Q: What surface of the target, a DUF6968 family protein from Steroidobacteraceae, does this nanobody cover? These are the sequences.

Target: MLNRTFSYIDMNNDCHNVVAIIDAPKKLELPLNAPPGQPGAYACDFRVNGADLDIKGSAFGVDEFHAVLGAFRDLRLQLDALGDRIKFLDIAGWTGIPRMVTLGDSIEVQRRIEAVLDNEHKKRQDELTARRLAAESKEKR

Starting nanobody: QVQLVESGGALVQPGGSLRLSCAASGFTSSSYLLRWYRQAPGKEREWVAGMESGGSFISYEDSVKGRFTISRDDARNTVYLQMNSLKPEDTAVYYCNVILREWYWGQGTQVTVSS

In silico complex, binder last:
């Protein structure tokens, strides 16, 4: 069982501590007449306790990793709906849960999306380097 | 209640194509597993293809790889199975399956591949 505490500001501007919980994944029991030779099925439950938030759900996957990653994805999406009212480490609107790139319908699609992310990271690093070099040039004058 | 309705089953010649549909309703979860199964006469039901409800983690049984394609139309909450290069051994009743906490099945649609 994993958990994280957030600060939450309700519509009356009252501050609450709320706790998100992700349970350990579980293999689902097969029905008595289940077909043989099938892929597995796993569940991972999650919820948020506090301030009467109605955030909960279950993610399902073909293995434990798939189910847990689905729970993080779905939890992140539900927390995003709270906008700047949810806080982690005193940063409004930040959950500390990254967005996930999914496989889509092929590994080639996933690699293409990831390449876009890599290019954006490089672009940002180049910008930071340029600012540092510009600042250093001003100091030498 | 969860309801799954398959359609698109037909009689086709070997080498032909069919597109099966599964209309899903009666649940509100955004996360579930979608699967196609089939049952040939006198045989046990077998898994054919699967995907996660968001359109990821697509997999196929070896005998249908490259011939069958599972897909989903989010707007219509419908799952498809495109079947190409059909063979007589593909003759079966095809079932749509949704896995949440429980396993849900449709009533099936008959696919017959013969000359």
């Amino acid at each position: 069982m994993l958990n994280r505490t957030f600060s939450y500001i309700d519509m009356n501007n009252d501050c609450h501590n709320v706790v998100a919980i992700i349970d350990a994944p579980k293999k689902l029991e097969l029905p008595l007449n289940a077909p043989p030779g099938q892929p597995g099925a796993y569940a991972c439950d999650f919820r948020v306790n506090g301030a009467d938030l109605d955030i909960k759900g279950s993610a399902f996957g073909v293995d434990e990793f798939h189910a847990v990653l689905g729970a993080f994805r779905d939890l992140r999406l539900q927390l995003d709906a709270l906008g700047d009212r949810i806080k982690f480490l005193d940063i409004a609107g930040w959950t500390g849960i990254p967005r996930m790139v999914t496989l889509g319908d092929s590994i080639e699609v996933q690699r293409r999306i990831e390449a876009v992310l890599d290019n954006e990271h490089k672009k940002r690093q180049d910008e930071l380097t340029a600012r540092r070099l510009a600042a250093e040039s001003k100091e030498k004058r | 209640q969860v309801q799954l309705v398959e359609s698109g089953g037909a009689l086709v010649q070997p080498g032909g194509s069919l597109r099966l549909s599964c209309a899903a309703s009666g649940f509100t979860s955004s996360s579930y597993l979608l699967r196609w199964y089939r049952q040939a006469p006198g045989k046990e039901r077998e898994w054919v293809a699967g995907m996660e409800s968001g359109g990821s983690f697509i997999s196929y049984e070896d005998s249908v790889k490259g011939r069958f394609t599972i897909s989903r139309d989010d707007a219509r909450n419908t799952v498809y199975l495109q079947m190409n290069s059909l063979k007589p051994e593909d003759t079966a009743v095809y079932y749509c399956n949704v896995i949440l906490r429980e396993w849900y099945w449709g009533q099936g649609t008959q696919v017959t591949v013969s000359s």

A: It covers a proline-rich loop around Pro39, a strand carrying Phe60, a helix bearing His66 and Arg73, and a loop near Thr102. Nanobody residues are numbered sequentially along the chain. All structures and binding effects here are computed and would need experimental confirmation. Each round is compared with the template, the best design so far.

Q: Round 1 makes Ile99Asn and Leu100Asp in the binder's CDR3, where Ile99 rests against target Ala41 and Leu100 against Phe60. Suppose I claim this variant is predicted to bind better. Do you agree?

A: I disagree; it is predicted to bind worse. No reliable pose emerges, but polar side chains are probably poor partners for this hydrophobic patch.

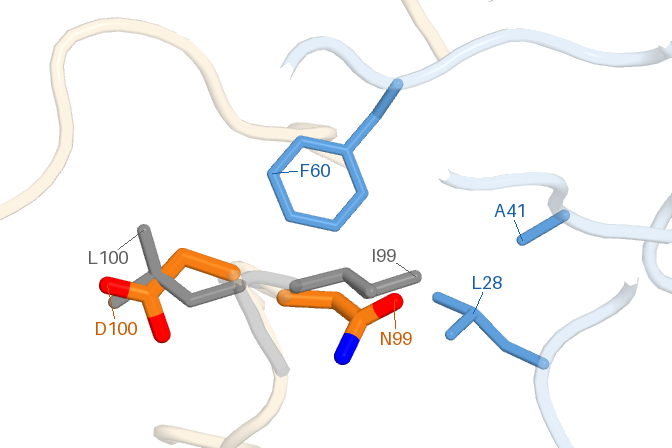
Ile99Asn and Leu100Asp are shown near target Leu28, Ala41 and Phe60, with old side chains gray, new ones orange and target residues blue. In every panel, a dashed line is a polar contact in that particular model; only those that persist from model to model count as bonds in the text.

Q: Round 2 pairs Arg35His with Leu100Ile, at the Phe60 contact. CDR1's Arg35 lies against target Pro39 and hydrogen-bonds to Gln38 and the backbone of Pro39 and Gly40. Does predicted binding improve or worsen?

A: Neither; it looks neutral. His35 only grazes Gln38 and Pro39, Ile100 only grazes Phe60, and binder Tyr37 loses its hydrogen bond to Gln38. New contacts may compensate: binder Trp47 meets Gly37, Phe57 meets Pro39, and Arg101 hydrogen-bonds to Ser58.

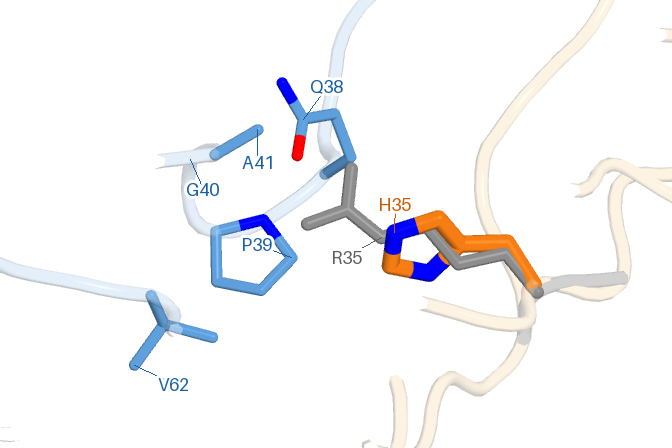
Arg35His is shown with target Gln38, Pro39 and Gly40.

Q: Round 3 makes Ser29Glu in CDR1 and Ser56Leu in CDR2. Ser29 has no lasting target contact, while Ser56 touches target Thr102. Would the variant bind more weakly or more strongly?

A: Probably neither; the predictions are roughly equal. Glu29 remains unengaged, and Leu56 leans on target His66 instead, apparently trading one contact for another.

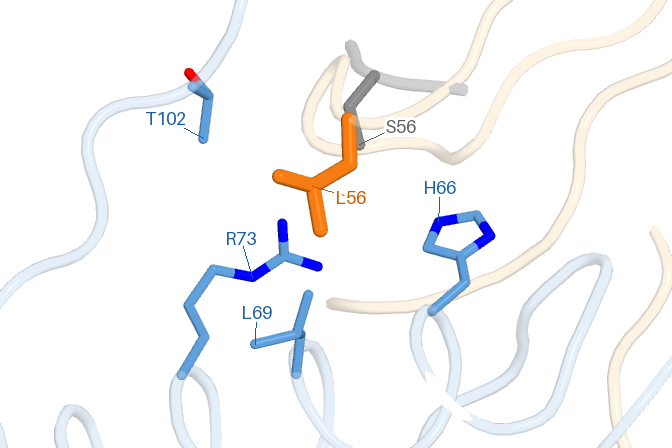
Ser56Leu is shown near target His66, Arg73 and Thr102, with the old binder laid onto the new pose.

Q: Round 4 is Tyr32Ser, at a CDR1 residue that just brushes target Phe60. Will the target be bound less tightly?

A: No, about as tightly in the model. Ser32 also brushes Phe60, so the ring seems to contribute little. Binder Tyr37 gains packing against Gln38 and Arg101 bonds to Ser58, without evident benefit.

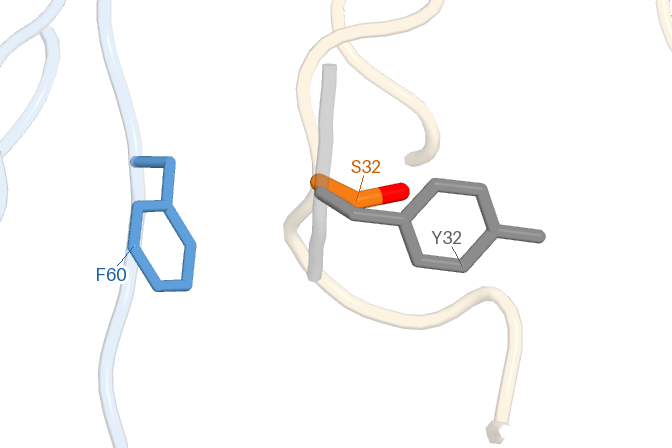
Tyr32Ser is shown beside target Phe60.

Q: Round 5 combines Tyr32Arg, at the edge of target Phe60, with Arg35Lys, which replaces the hydrogen-bond donor to the Gln38–Gly40 loop. My claim is that this is a better binder in the model. Agree or disagree?

A: Disagree; it is predicted to bind worse. The pose is too uncertain to read, and this round cannot separate the two substitutions.

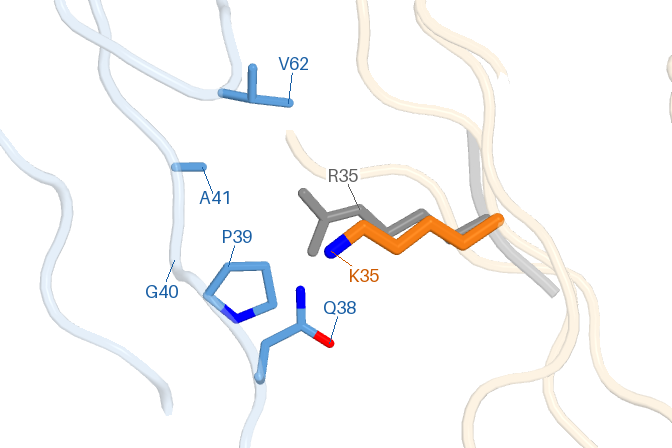
Arg35Lys is shown near target Gln38, Pro39 and Gly40.

Q: Round 6 makes Ser31Ala and Phe57Arg. CDR1's Ser31 touches target Ala59 and hydrogen-bonds to the Phe60 backbone, while CDR2's Phe57 lies against His66. Can you tell me whether this improves or worsens binding?

A: It worsens predicted binding greatly, leaving no dependable pose. Alanine lacks serine's hydroxyl, and arginine replaces an aromatic ring with a positive charge near a helix that already carries Arg73. Either could be responsible.

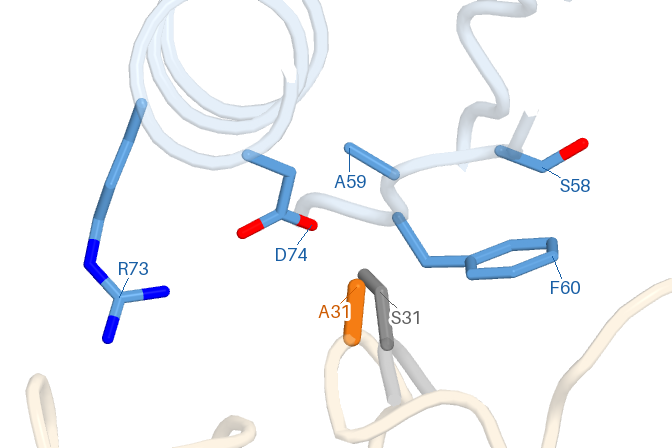
Ser31Ala is shown with target Ala59, Phe60 and Arg73.

Q: Round 7 is Arg35Lys alone, again at the contact with target Gln38, Pro39 and Gly40. Would it bind more weakly than the template, or more strongly?

A: More weakly, the prediction says, and the pose is unresolved. Positive charge is apparently not enough. Since the histidine variant holds level, a flat side chain with hydrogen-bonding ability may suit this loop better than lysine's flexible chain.

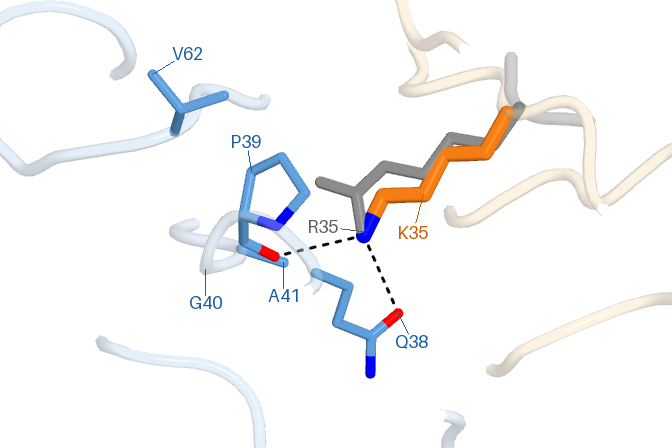
Arg35Lys is shown beside target Gln38, Pro39, Gly40 and Val62.

Q: Round 8 makes Leu33Ile and Arg35Gly. CDR1's Leu33 nestles against target Ala41, Phe60 and Gly61, next to Arg35's loop contacts. Will the target be held less tightly?

A: Yes, less tightly by prediction, with no trustworthy pose. Glycine removes the side chain facing the loop, and isoleucine's branch near the backbone may fit less well. Their shares are unknown.

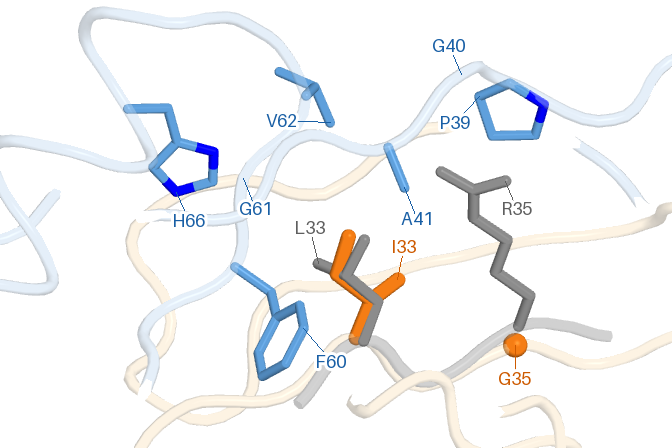
Leu33Ile and Arg35Gly are shown near target Pro39, Ala41, Phe60 and Gly61.

Q: Round 9 pairs Ser29Asn, at the unengaged position, with Arg101Phe in CDR3, where arginine forms a salt bridge with target Asp45. If I say the model favors this variant, do you agree?

A: No, it is predicted to bind worse. The model cannot place it securely, but losing the salt bridge is the likelier cause, since Ser29 has no steady contact to lose.

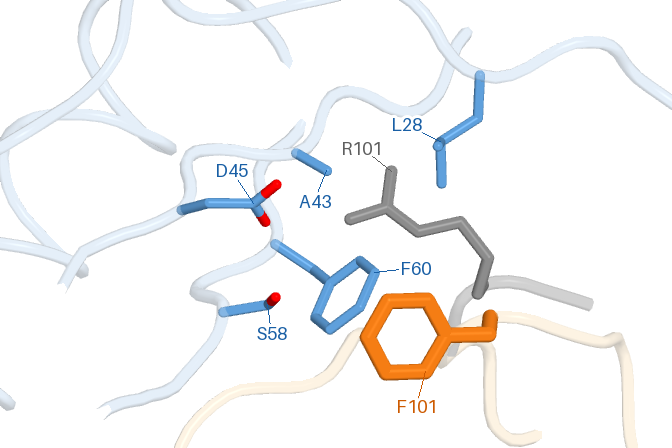
Arg101Phe is shown with target Asp45, Ser58 and Phe60.

Q: Round 10 makes Ser30Pro and Phe57Tyr. CDR1's Ser30 skims target Asp74, and Phe57 lies against His66. Does that improve or worsen binding?

A: It improves predicted binding, and this variant becomes the template. Pro30 settles against Asp74, Tyr57 touches Val62 as well as His66, and binder Arg101 bonds to Ser58. Proline may stiffen CDR1 while tyrosine extends the aromatic contact, but neither is tested alone.

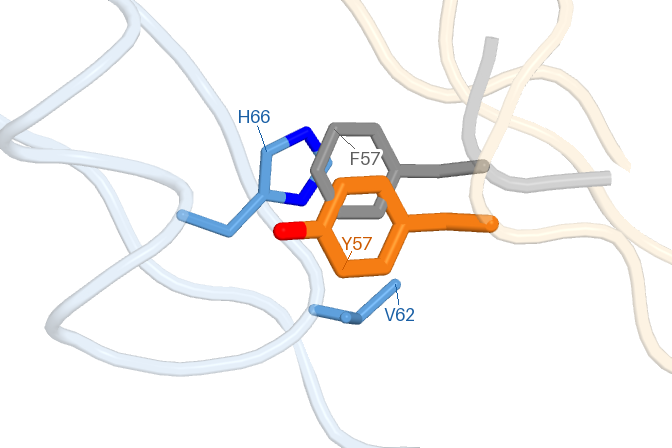
Phe57Tyr is shown with target Val62 and His66.

Q: Round 11 makes Tyr32Ile and Arg101Lys. Tyr32 brushes target Phe60, and Arg101 now engages both Asp45 and Ser58. Would binding be weaker or stronger?

A: Weaker, most likely, according to the model. Ile32 still brushes Phe60, but Lys101 holds no steady contact. New hydrogen bonds from binder Ser31 to Arg73, Gly55 to Gly104 and Ser56 to His66 do not make up the difference. Arginine's longer reach and forked tip probably let it engage both partners.

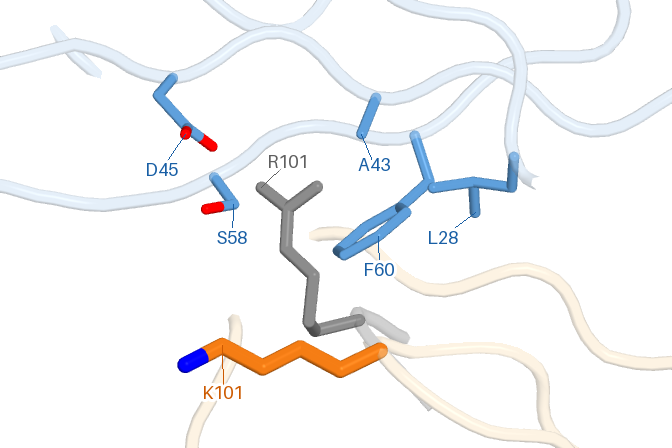
Arg101Lys is shown near target Asp45, Ser58 and Phe60.

Q: Round 12 is Ser56Gly. In the current template, Ser56 touches target Leu103. Will the target be bound less tightly?

A: No, it is predicted to be bound more tightly, and the substitution is carried forward. Gly56 and binder Gly55 both form backbone-to-backbone hydrogen bonds with target Gly104, which Tyr57 now touches too. Glycine probably allows a turn or close approach that serine and leucine disfavor.

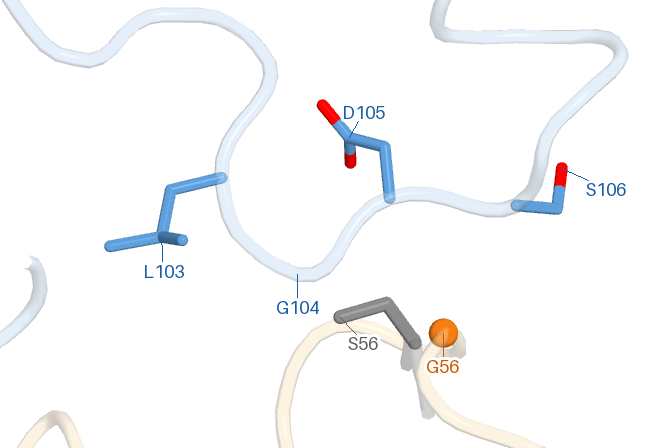
Ser56Gly is shown beside target Leu103, Gly104 and Asp105.

Q: Round 13 combines Ser31Leu and Leu33Ile. Ser31 bonds to the target's Phe60 backbone, and Leu33 contacts Ala41 and Gly61. I claim this beats the template in the model. Agree or disagree?

A: Disagree; it is predicted to bind far worse. Leu31 loses the hydrogen bond and only skims Ala59, Phe60, Gly70 and Arg73, while binder Trp47 loses contact with Gln38. Ile33 still meets Ala41, Phe60 and Gly61, so position 31 is the stronger suspect.

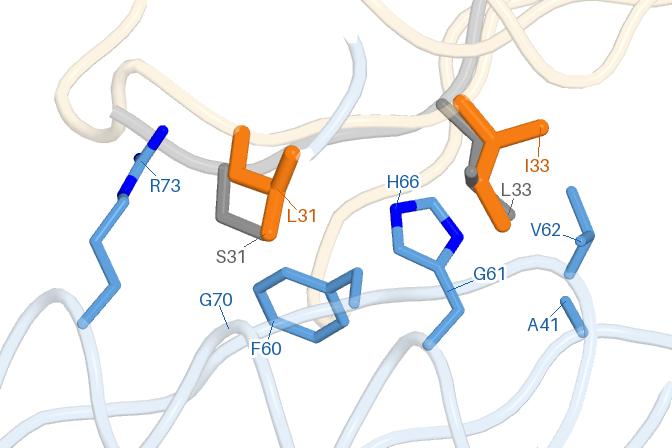
Leu33Ile and Ser31Leu are shown with target Ala41, Phe60, Gly61 and Arg73.

Q: Round 14 makes Glu52Asp and Gly54Asp in CDR2. Glu52 touches target His66 and forms a salt bridge with Arg73, while Gly54 lightly contacts Gly104 and Asp105. Does predicted binding improve or worsen?

A: It improves, and both substitutions join the template. Asp52 keeps touching His66 and hydrogen-bonds to it, while Asp54 takes over the Arg73 salt bridge and touches Thr102. Giving each helix residue its own acidic partner seems to outweigh the losses: binder Arg35's bond to Gln38, and the Gly55 and Tyr57 contacts with Gly104.

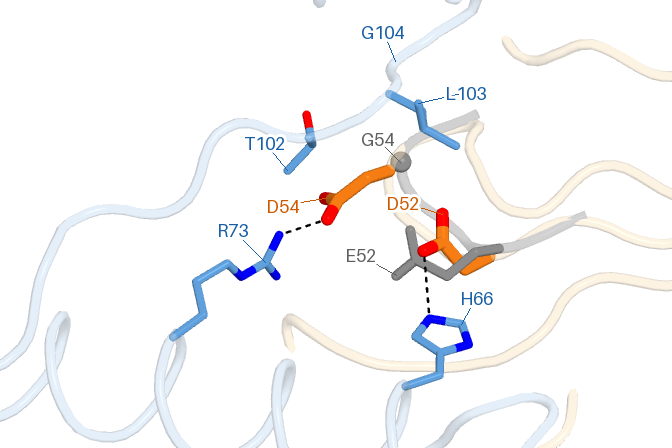
Glu52Asp and Gly54Asp are shown with target His66, Arg73 and Thr102.

Q: Round 15 makes Ser31Trp and Gly55Ser. Ser31 touches target Ala59 and bonds to the Phe60 backbone, and CDR2's Gly55 grazes Gly104 and Asp105. Would this bind more weakly or more strongly?

A: Far more weakly, by prediction, with no credible pose. Tryptophan is probably too bulky for serine's place against the strand, and Ser55 may also strain the CDR2 turn.

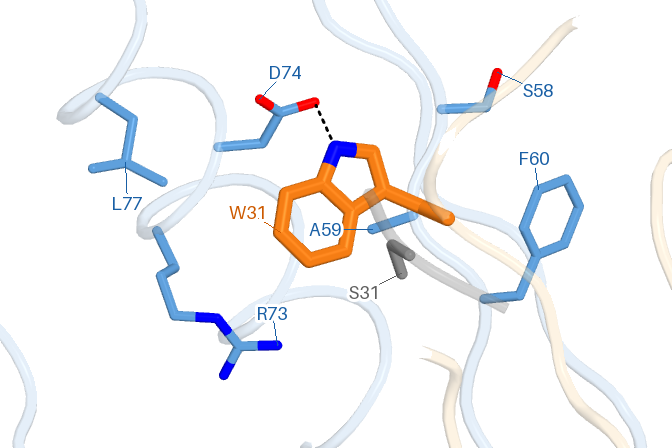
Ser31Trp is shown near target Ala59, Phe60 and Arg73.

Q: Which design comes out best overall?

A: The round 14 template, carrying Ser30Pro, Glu52Asp, Gly54Asp, Ser56Gly and Phe57Tyr. It is predicted to bind far better than the starting nanobody, with moderate confidence in the modelled interface.

Its sequence is: QVQLVESGGALVQPGGSLRLSCAASGFTSPSYLLRWYRQAPGKEREWVAGMDSDGGYISYEDSVKGRFTISRDDARNTVYLQMNSLKPEDTAVYYCNVILREWYWGQGTQVTVSS

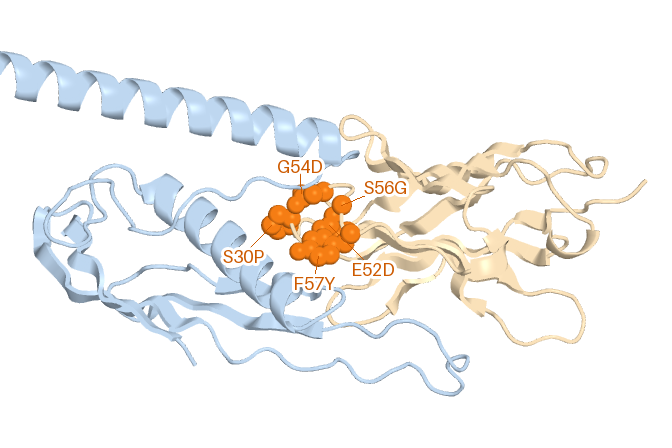
The whole final complex is shown with the target pale blue, the binder pale orange and side chains that differ from the start as orange spheres.

Q: So what does this target want from a binder?

A: Along the target's strands, the predictions favor hydrophobic Leu33, Ile99 and Leu100 on the binder, covering Ala41 and Phe60, with Arg101 reaching Asp45 and Ser58. They also favor a small hydrogen-bonding Ser31. Every replacement there fares far worse, though always alongside another substitution.

Against the proline-rich loop, they favor binder Arg35, supported by aromatic Tyr37, Trp47 and Trp103. At the helix, they favor Asp52 and Tyr57 for target His66, Asp54 for Arg73 and Pro30 for Asp74, although these arrive in pairs. Binder Gly56, whose benefit is isolated, lets the backbone bond to target Gly104.

The predictions argue against lysine in place of Arg35 or Arg101, polar residues at 99 and 100 together, and bulk or loss of the hydroxyl at 31.